Side-chain recognition at the surface of a CSD domain-containing protein

The surface that the binder covers is a set of strands bearing aromatic side chains, bordered by loops rich in glycine and arginine. It belongs to a CSD domain-containing protein from an unclassified Mesorhizobium. The binder, a helical minibinder of 87 residues, meets it with helices 2 and 4. All structures and binding effects described here are computed, and none has been measured.

Target sequence: MLTGRIINFTGRFGFIDADGMHIYFRASDCRCAPYRGDLVRYDVDESGGRPRAINVRPVKSVAISEADRVFGRA

Starting binder: MSFAEIVKEFLKNIENLSFDEATEYMEIMGEMLDTENVSRKELKKFLKKAKKERKKVEKKDSKNKKRVIRYLMYLEDILEDAMREMQ

Modelled complex:
Amino acid sequence: MLTGRIINFTGRFGFIDADGMHIYFRASDCRCAPYRGDLVRYDVDESGGRPRAINVRPVKSVAISEADRVFGRA
Amino acid sequence: MSFAEIVKEFLKNIENLSFDEATEYMEIMGEMLDTENVSRKELKKFLKKAKKERKKVEKKDSKNKKRVIRYLMYLEDILEDAMREMQ
């Protein structure tokens, strides 16, 4: 199980910052809308000879979830 | 600057780009795919260029070899997906 922060998302693909390394993901491999700065969990698929993040989803905590409910995330 | 110019600039500089710089190039490419009329012919041309460049890098021993190959393969992914979506 890996975590990292969303660097960007173009609507087609984006990158996750994992300790200074950038890992590509496709929009189709996200379980929710990815936003810059989001802390996410993901798995790595290396079957194509380069690392891709799959099953990308937000990491939630009690504090973060309550902030999301009050202020929302855009 | 055009999509073609951004891809050419990326390929020209890829051996010297940091992770941040390479990722920024790819963000611009993704945005331009939505804002410009990039033809299937042009996408196919750059896909061939990316694959050719990857084969060249695979044959040499360079400091940033793994990172360069990774980002070339990401470019191939971006181009292939864009072509698929045009059908």

Every substitution is in the binder. Each mutant is made from, and compared with, the best design so far, called the reference, which at first is the starting binder.

1. R70I is predicted to leave the binder's hold on the target tighter. In helix 4, R70 hydrogen-bonds to the backbone of target H22 and rests on target P51. Isoleucine gives up the bond but lies against both R50 and P51 of the target. Binder M26, Y71 and I78 each lose some aromatic packing, so the gain probably arises locally, from a compact nonpolar group that avoids placing positive charge near an arginine. This mutant becomes the reference.

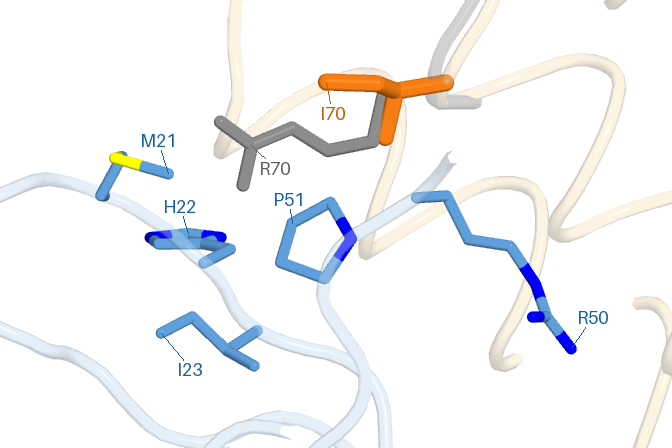
R70I near target H22, R50 and P51, with the old side chain in gray, the new one in orange and target residues in blue. Throughout, dashed lines are the polar contacts of just the one model drawn; only those that persist from model to model count as bonds in the text.

2. The I78L/E85N mutant shows poorer predicted binding. At position 78 in helix 4, leucine touches target F13 as isoleucine does. Further along, neutral N85 cannot keep the salt bridge from E85 to target R12 and only grazes that residue. New packing by binder M26 and Y71 does not compensate. Either the altered shape at 78 or the lost charge could be responsible, and neither substitution is kept.

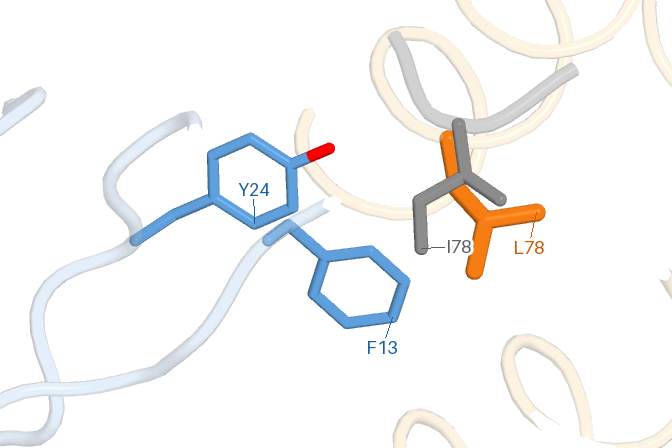
I78L beside target F13 and Y24.

3. Here E27Y and E85K are examined together. Computed binding is essentially unaffected. In helix 2, Y27 retains the packing of E27 against target N8 and T10 but not its hydrogen bond to N8. K85 puts a positive charge beside target R12 in place of a salt bridge, and binder D81 loses its bridge to target R26. Unless the tyrosine offsets them, these ion pairs contribute little, perhaps because water competes for them. The reference stands.

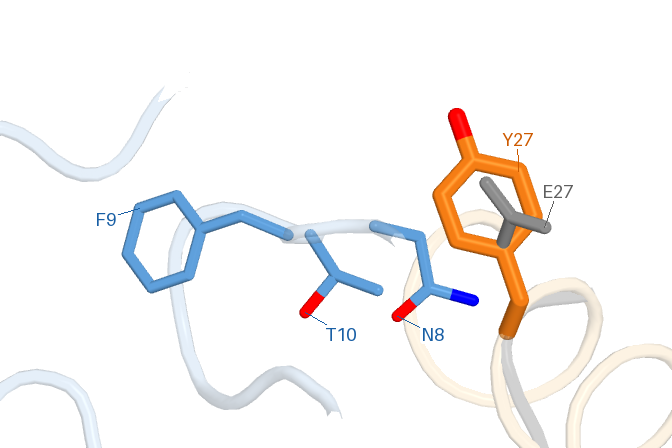
E27Y with target N8, F9 and T10.

4. With T23Y and I78Y, the modelled complex weakens greatly. In the reference, T23 of helix 2 sits against target F15 and hydrogen-bonds to target H22, while I78 touches target F13. The mutant cannot be placed reliably on the target, so its contacts are unknown. A plausible reading is that one or both tyrosines are too large for positions facing the target's rings. Both are discarded.

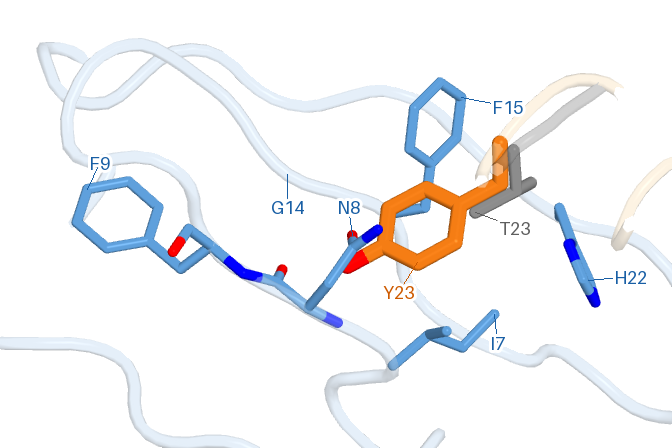
T23Y, laid onto the earlier design's pose, near target N8, F15 and H22.

5. D34R leaves the predicted hold about as it is in the reference. D34, in helix 2, forms a salt bridge with target R12, whereas arginine hydrogen-bonds to the backbone of target T10. Binder L33 loses its packing on R12, E85 gains some, and D81 adds a hydrogen bond to target Y24. This loop seems to accept alternative polar arrangements. D34 is retained.

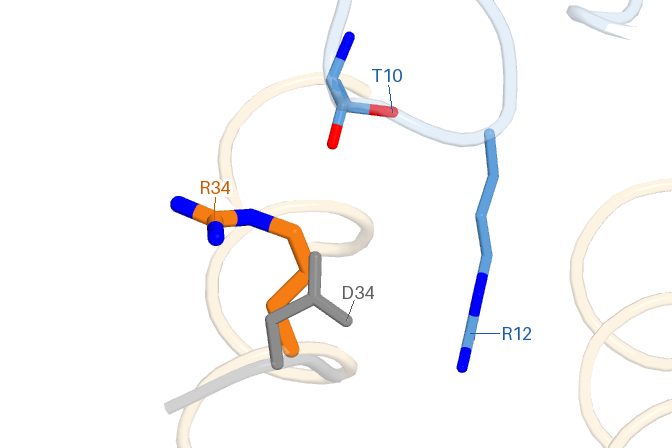
D34R beside target T10 and R12.

6. The L33Y/Y74I mutant is computed to bind more poorly. In helix 2, Y33 lies against target R12, as leucine does. In helix 4, Y74 touches target F15, Y24 and R50 and hydrogen-bonds to the backbone of P51, but isoleucine keeps only the F15 and Y24 contacts. Binder E27 also loses its bond to target N8. The shorter reach and missing hydroxyl at 74 are a likely cost, although Y33 may share the blame. Neither is adopted.

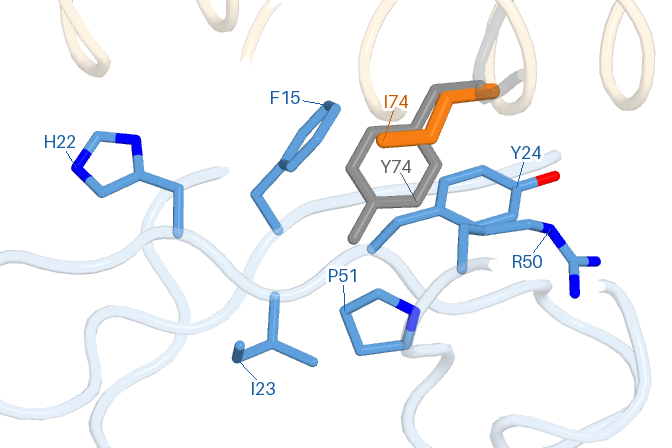
Y74I among target F15, Y24, R50 and P51.

7. The next mutant combines L33Q and E85D. Predicted binding is diminished. Glutamine makes only marginal contact with target R12, where leucine packs, while the shorter D85 preserves the salt bridge to it. Suspicion falls on position 33, but that packing also vanishes in mutant 5 without penalty, so the contacts do not fully explain the result. The reference is unchanged.

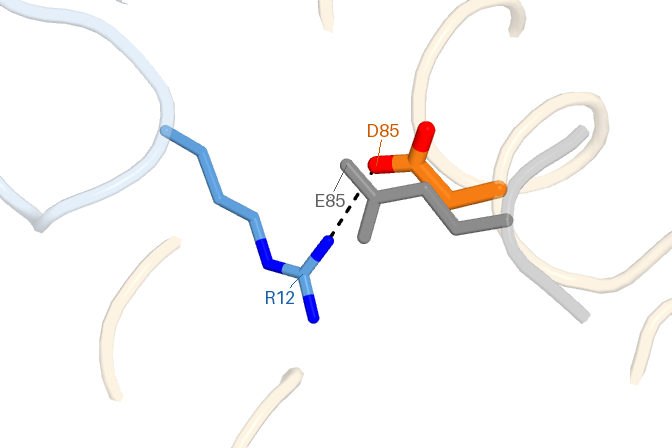
E85D beside target R12.

8. Owing to I70Y and Y74W, the predicted complex weakens sharply. Y70 restores a hydrogen bond to the backbone of target H22 and touches P51, but leaves R50. W74 lies against target F15 and H22, giving up Y24, R50 and the bond to P51. Binder T23 loses its hydrogen bond to H22, and binder M73 its contact with target G49. Larger rings on successive helical turns appear to disturb the fit, and a new salt bridge from binder E76 to R50 does not rescue it. The pair is rejected.

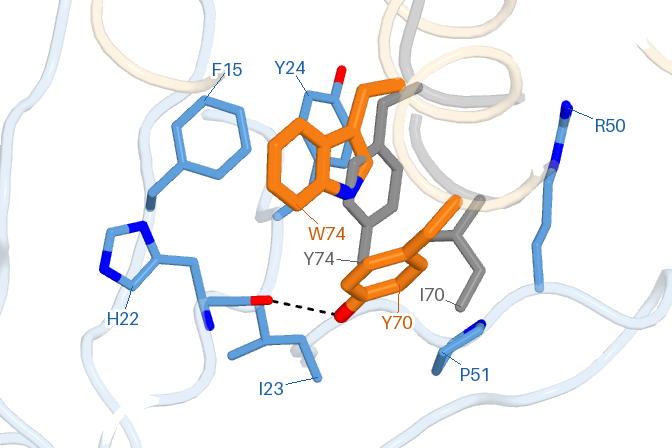
Y74W and I70Y near target F15, H22, Y24, R50 and P51.

9. M73D leaves the modelled hold much looser than that of the reference. In helix 4, M73 lies along target G49 and R50, whereas aspartate reaches only R50, and the neighbouring binder Y74 loses its packing on that arginine. Binder E76 and D77 gain salt bridges to target R50 and R52, and Y74 a hydrogen bond to the target H22 backbone. This single substitution suggests that close nonpolar cover of the loop is worth more than added charge pairing. M73 stays.

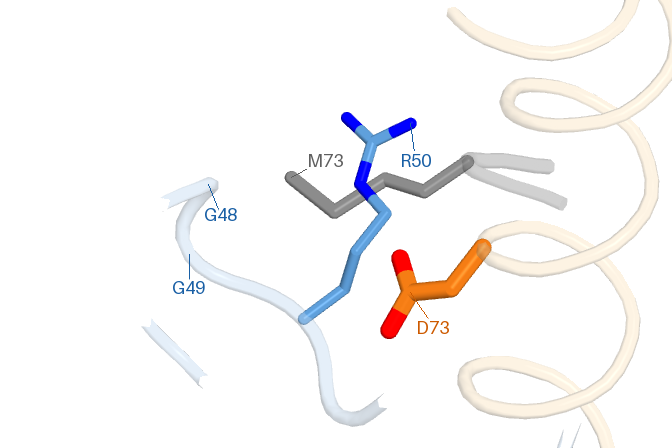
M73D against target G48, G49 and R50.

10. The A22M/M26L mutant shows better predicted binding. Both positions are in helix 2, and binder residue 22 makes no lasting target contact in either form. M26 touches target F15, while L26 touches F13 as well. Binder T23, Y71 and I78 gain packing on target H22, F15 and Y24 respectively, though binder F19 loses a backbone hydrogen bond to H22. The branched leucine may seat the helices better on the rings, but an indirect effect of A22M cannot be excluded. Both pass into the new reference.

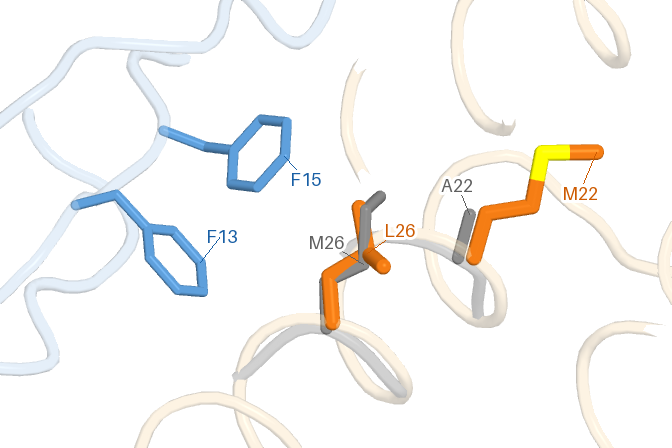
M26L and A22M, with target F13 and F15.

11. Here E31K is examined with I70V. Binding is predicted to be largely unaffected. In helix 2, K31 rests on target T10, which glutamate only brushes. V70 keeps the isoleucine's contacts with target R50 and P51, and binder F19 loses its contact with target M21. Position 70 seems to accept either small branched side chain. The reference keeps E31 and I70.

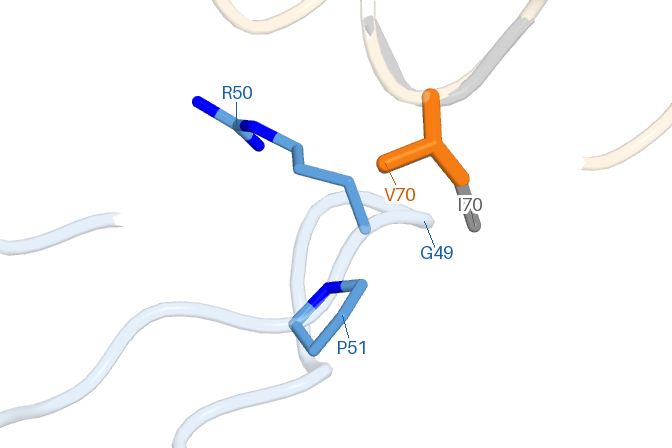
I70V near target G49, R50 and P51.

12. Following D20Y and Y74K, the computed complex weakens severely. In the reference, D20 of helix 2 has only slight contact with target H22, whereas Y74 engages target F15, Y24, R50 and P51. No dependable bound arrangement emerges for the mutant. Trading that ring for a positive charge near R50 is the likelier cause, in keeping with the other losses involving position 74, but D20Y is not tested alone. Neither is kept.

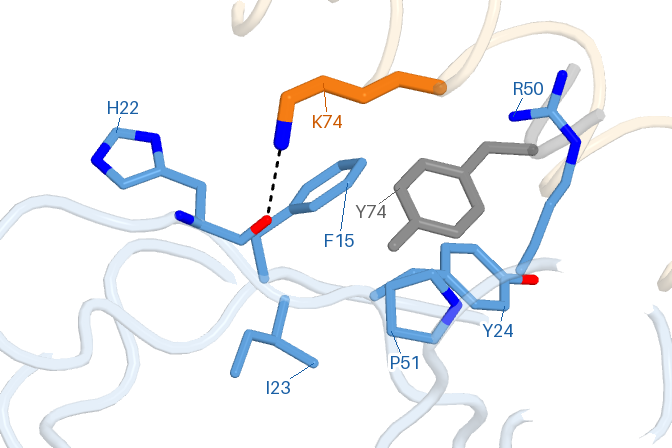
Y74K among target F15, Y24, R50 and P51.

13. E27V with A82I leaves the predicted hold roughly as it is. V27 exchanges the glutamate's hydrogen bond to target N8 for packing across N8, T10 and F15. In helix 4, I82 settles against target R12, which alanine scarcely reaches. Binder F19 and L33 lose their packing on target M21 and R12 respectively, so gains and losses may cancel. The reference stands.

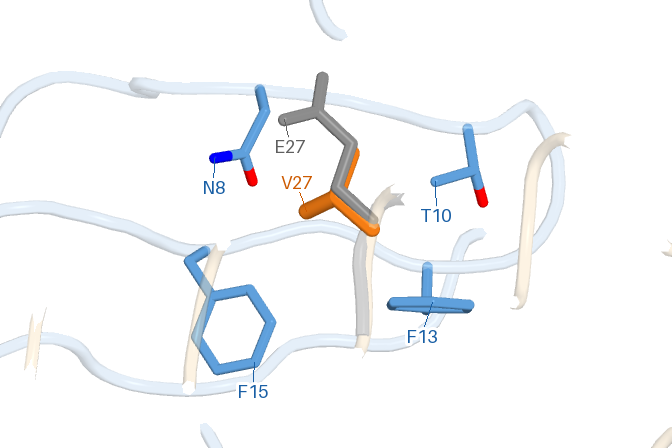
E27V with target N8, T10, F13 and F15.

14. The E27W/D81Y mutant shows far poorer modelled binding. W27 touches target N8 and T10 without the hydrogen bond to N8. In helix 4, Y81 abandons the aspartate's salt bridge with target R26 and lies against R12. Binder F19 and L33 again lose packing. Each of these losses is tolerated in mutant 3 or 13, so the bulk of one or both new rings may be the difficulty. Both are discarded.

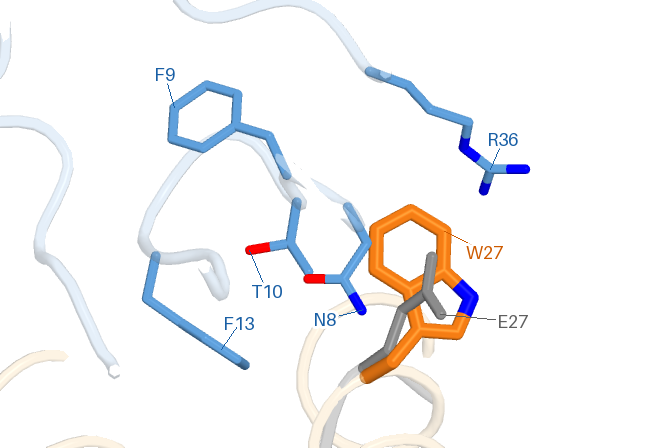
E27W near target N8, T10, F13 and R36.

15. Here E58K is examined. Predicted binding is effectively unaffected. The position lies in helix 3, and neither glutamate nor lysine holds any contact with the target, which presumably explains why reversing the charge matters so little. E58 remains.

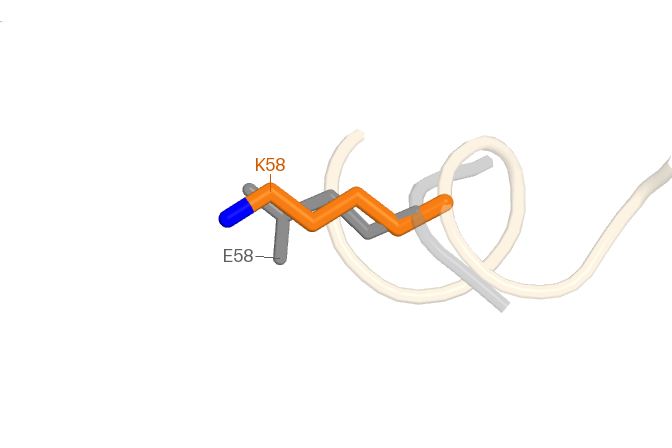
E58K, with no target residue close enough to be drawn.

16. With L33D and M73Q, the complex is expected to weaken. D33 loses the leucine's contact with target R12 and forms no steady salt bridge despite its charge. Q73 still touches target R50, but trades packing on G49 for a hydrogen bond to the G48 backbone. The loss fits the preference for methionine inferred from mutant 9, although L33D may contribute. The pair is not adopted.

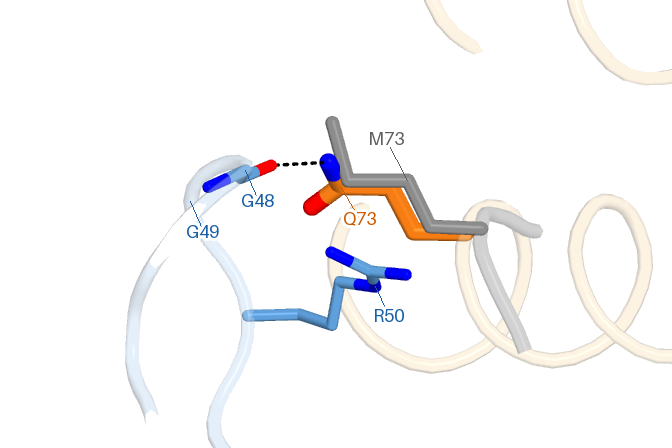
M73Q against target G48, G49 and R50.

17. E31K with D34Q leaves the computed hold much as it is in the reference. K31 again rests on target T10, and Q34 only skims T10 and R12, without the aspartate's salt bridge. Packing on R12 passes from binder L33 to E85. As in mutant 5, the ion pair at 34 appears dispensable. The reference is retained.

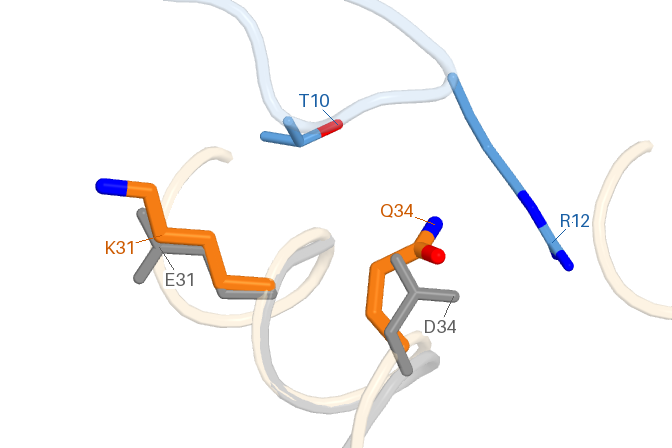
D34Q and E31K beside target T10 and R12.

18. The F19Q/Y71F mutant shows better predicted binding. In helix 2, F19 merely packs against target M21, whereas Q19 touches M21 and H22 and hydrogen-bonds to the backbone of target G20 and H22. In helix 4, F71 keeps the tyrosine's contact with target F15 without its hydroxyl. An amide is well suited to pairing with exposed backbone, which may explain the gain, but the substitutions are not tested separately. Both are carried forward.

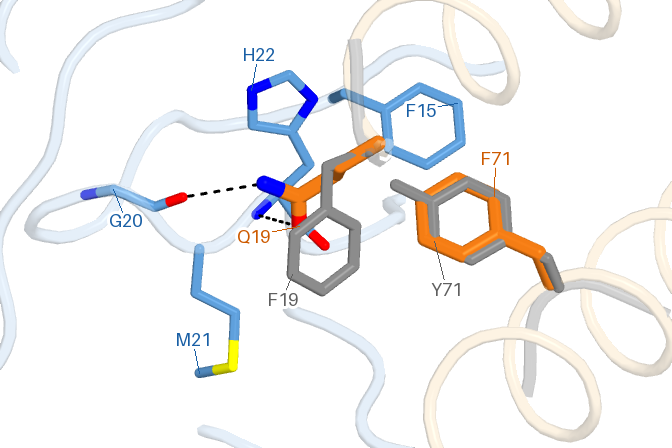
F19Q and Y71F with target F15, G20, M21 and H22.

Mutant 18 is the best design overall. It carries F19Q, A22M, M26L, R70I and Y71F, has a confidently modelled interface, and is predicted to bind far better than the starting binder.

Final binder: MSFAEIVKEFLKNIENLSQDEMTEYLEIMGEMLDTENVSRKELKKFLKKAKKERKKVEKKDSKNKKRVIIFLMYLEDILEDAMREMQ

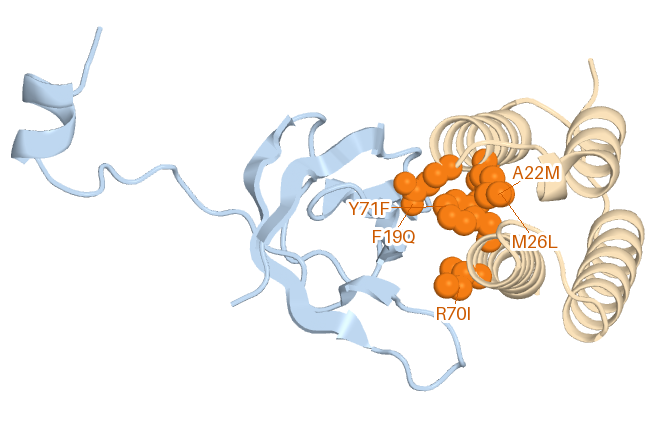
The final complex, with the target in pale blue, the binder in pale orange and side chains that differ from the start as orange spheres.

The predictions favor close, moderately sized cover of the target's F13, F15 and Y24, supplied by binder T23, L26, F71, Y74 and I78. Tyrosine is preferred at 74, where it also bonds to the backbone of target P51. Along the target's G49 to P51 loop, they favor isoleucine or valine at 70 and methionine at 73. Glutamine at 19 suits the backbone of target G20 and H22. Leucine is the safest choice at 33, although its replacements, like many here, are tested only in pairs.

Binder D77, D81, D34 and E85 complement the target's arginines, but the salt bridges from the last three can be lost without a clear predicted cost. The predictions argue against a short, charged or polar residue at 73, against replacing Y74, and against introducing large rings together at 23 and 78, 70 and 74, or 27 and 81.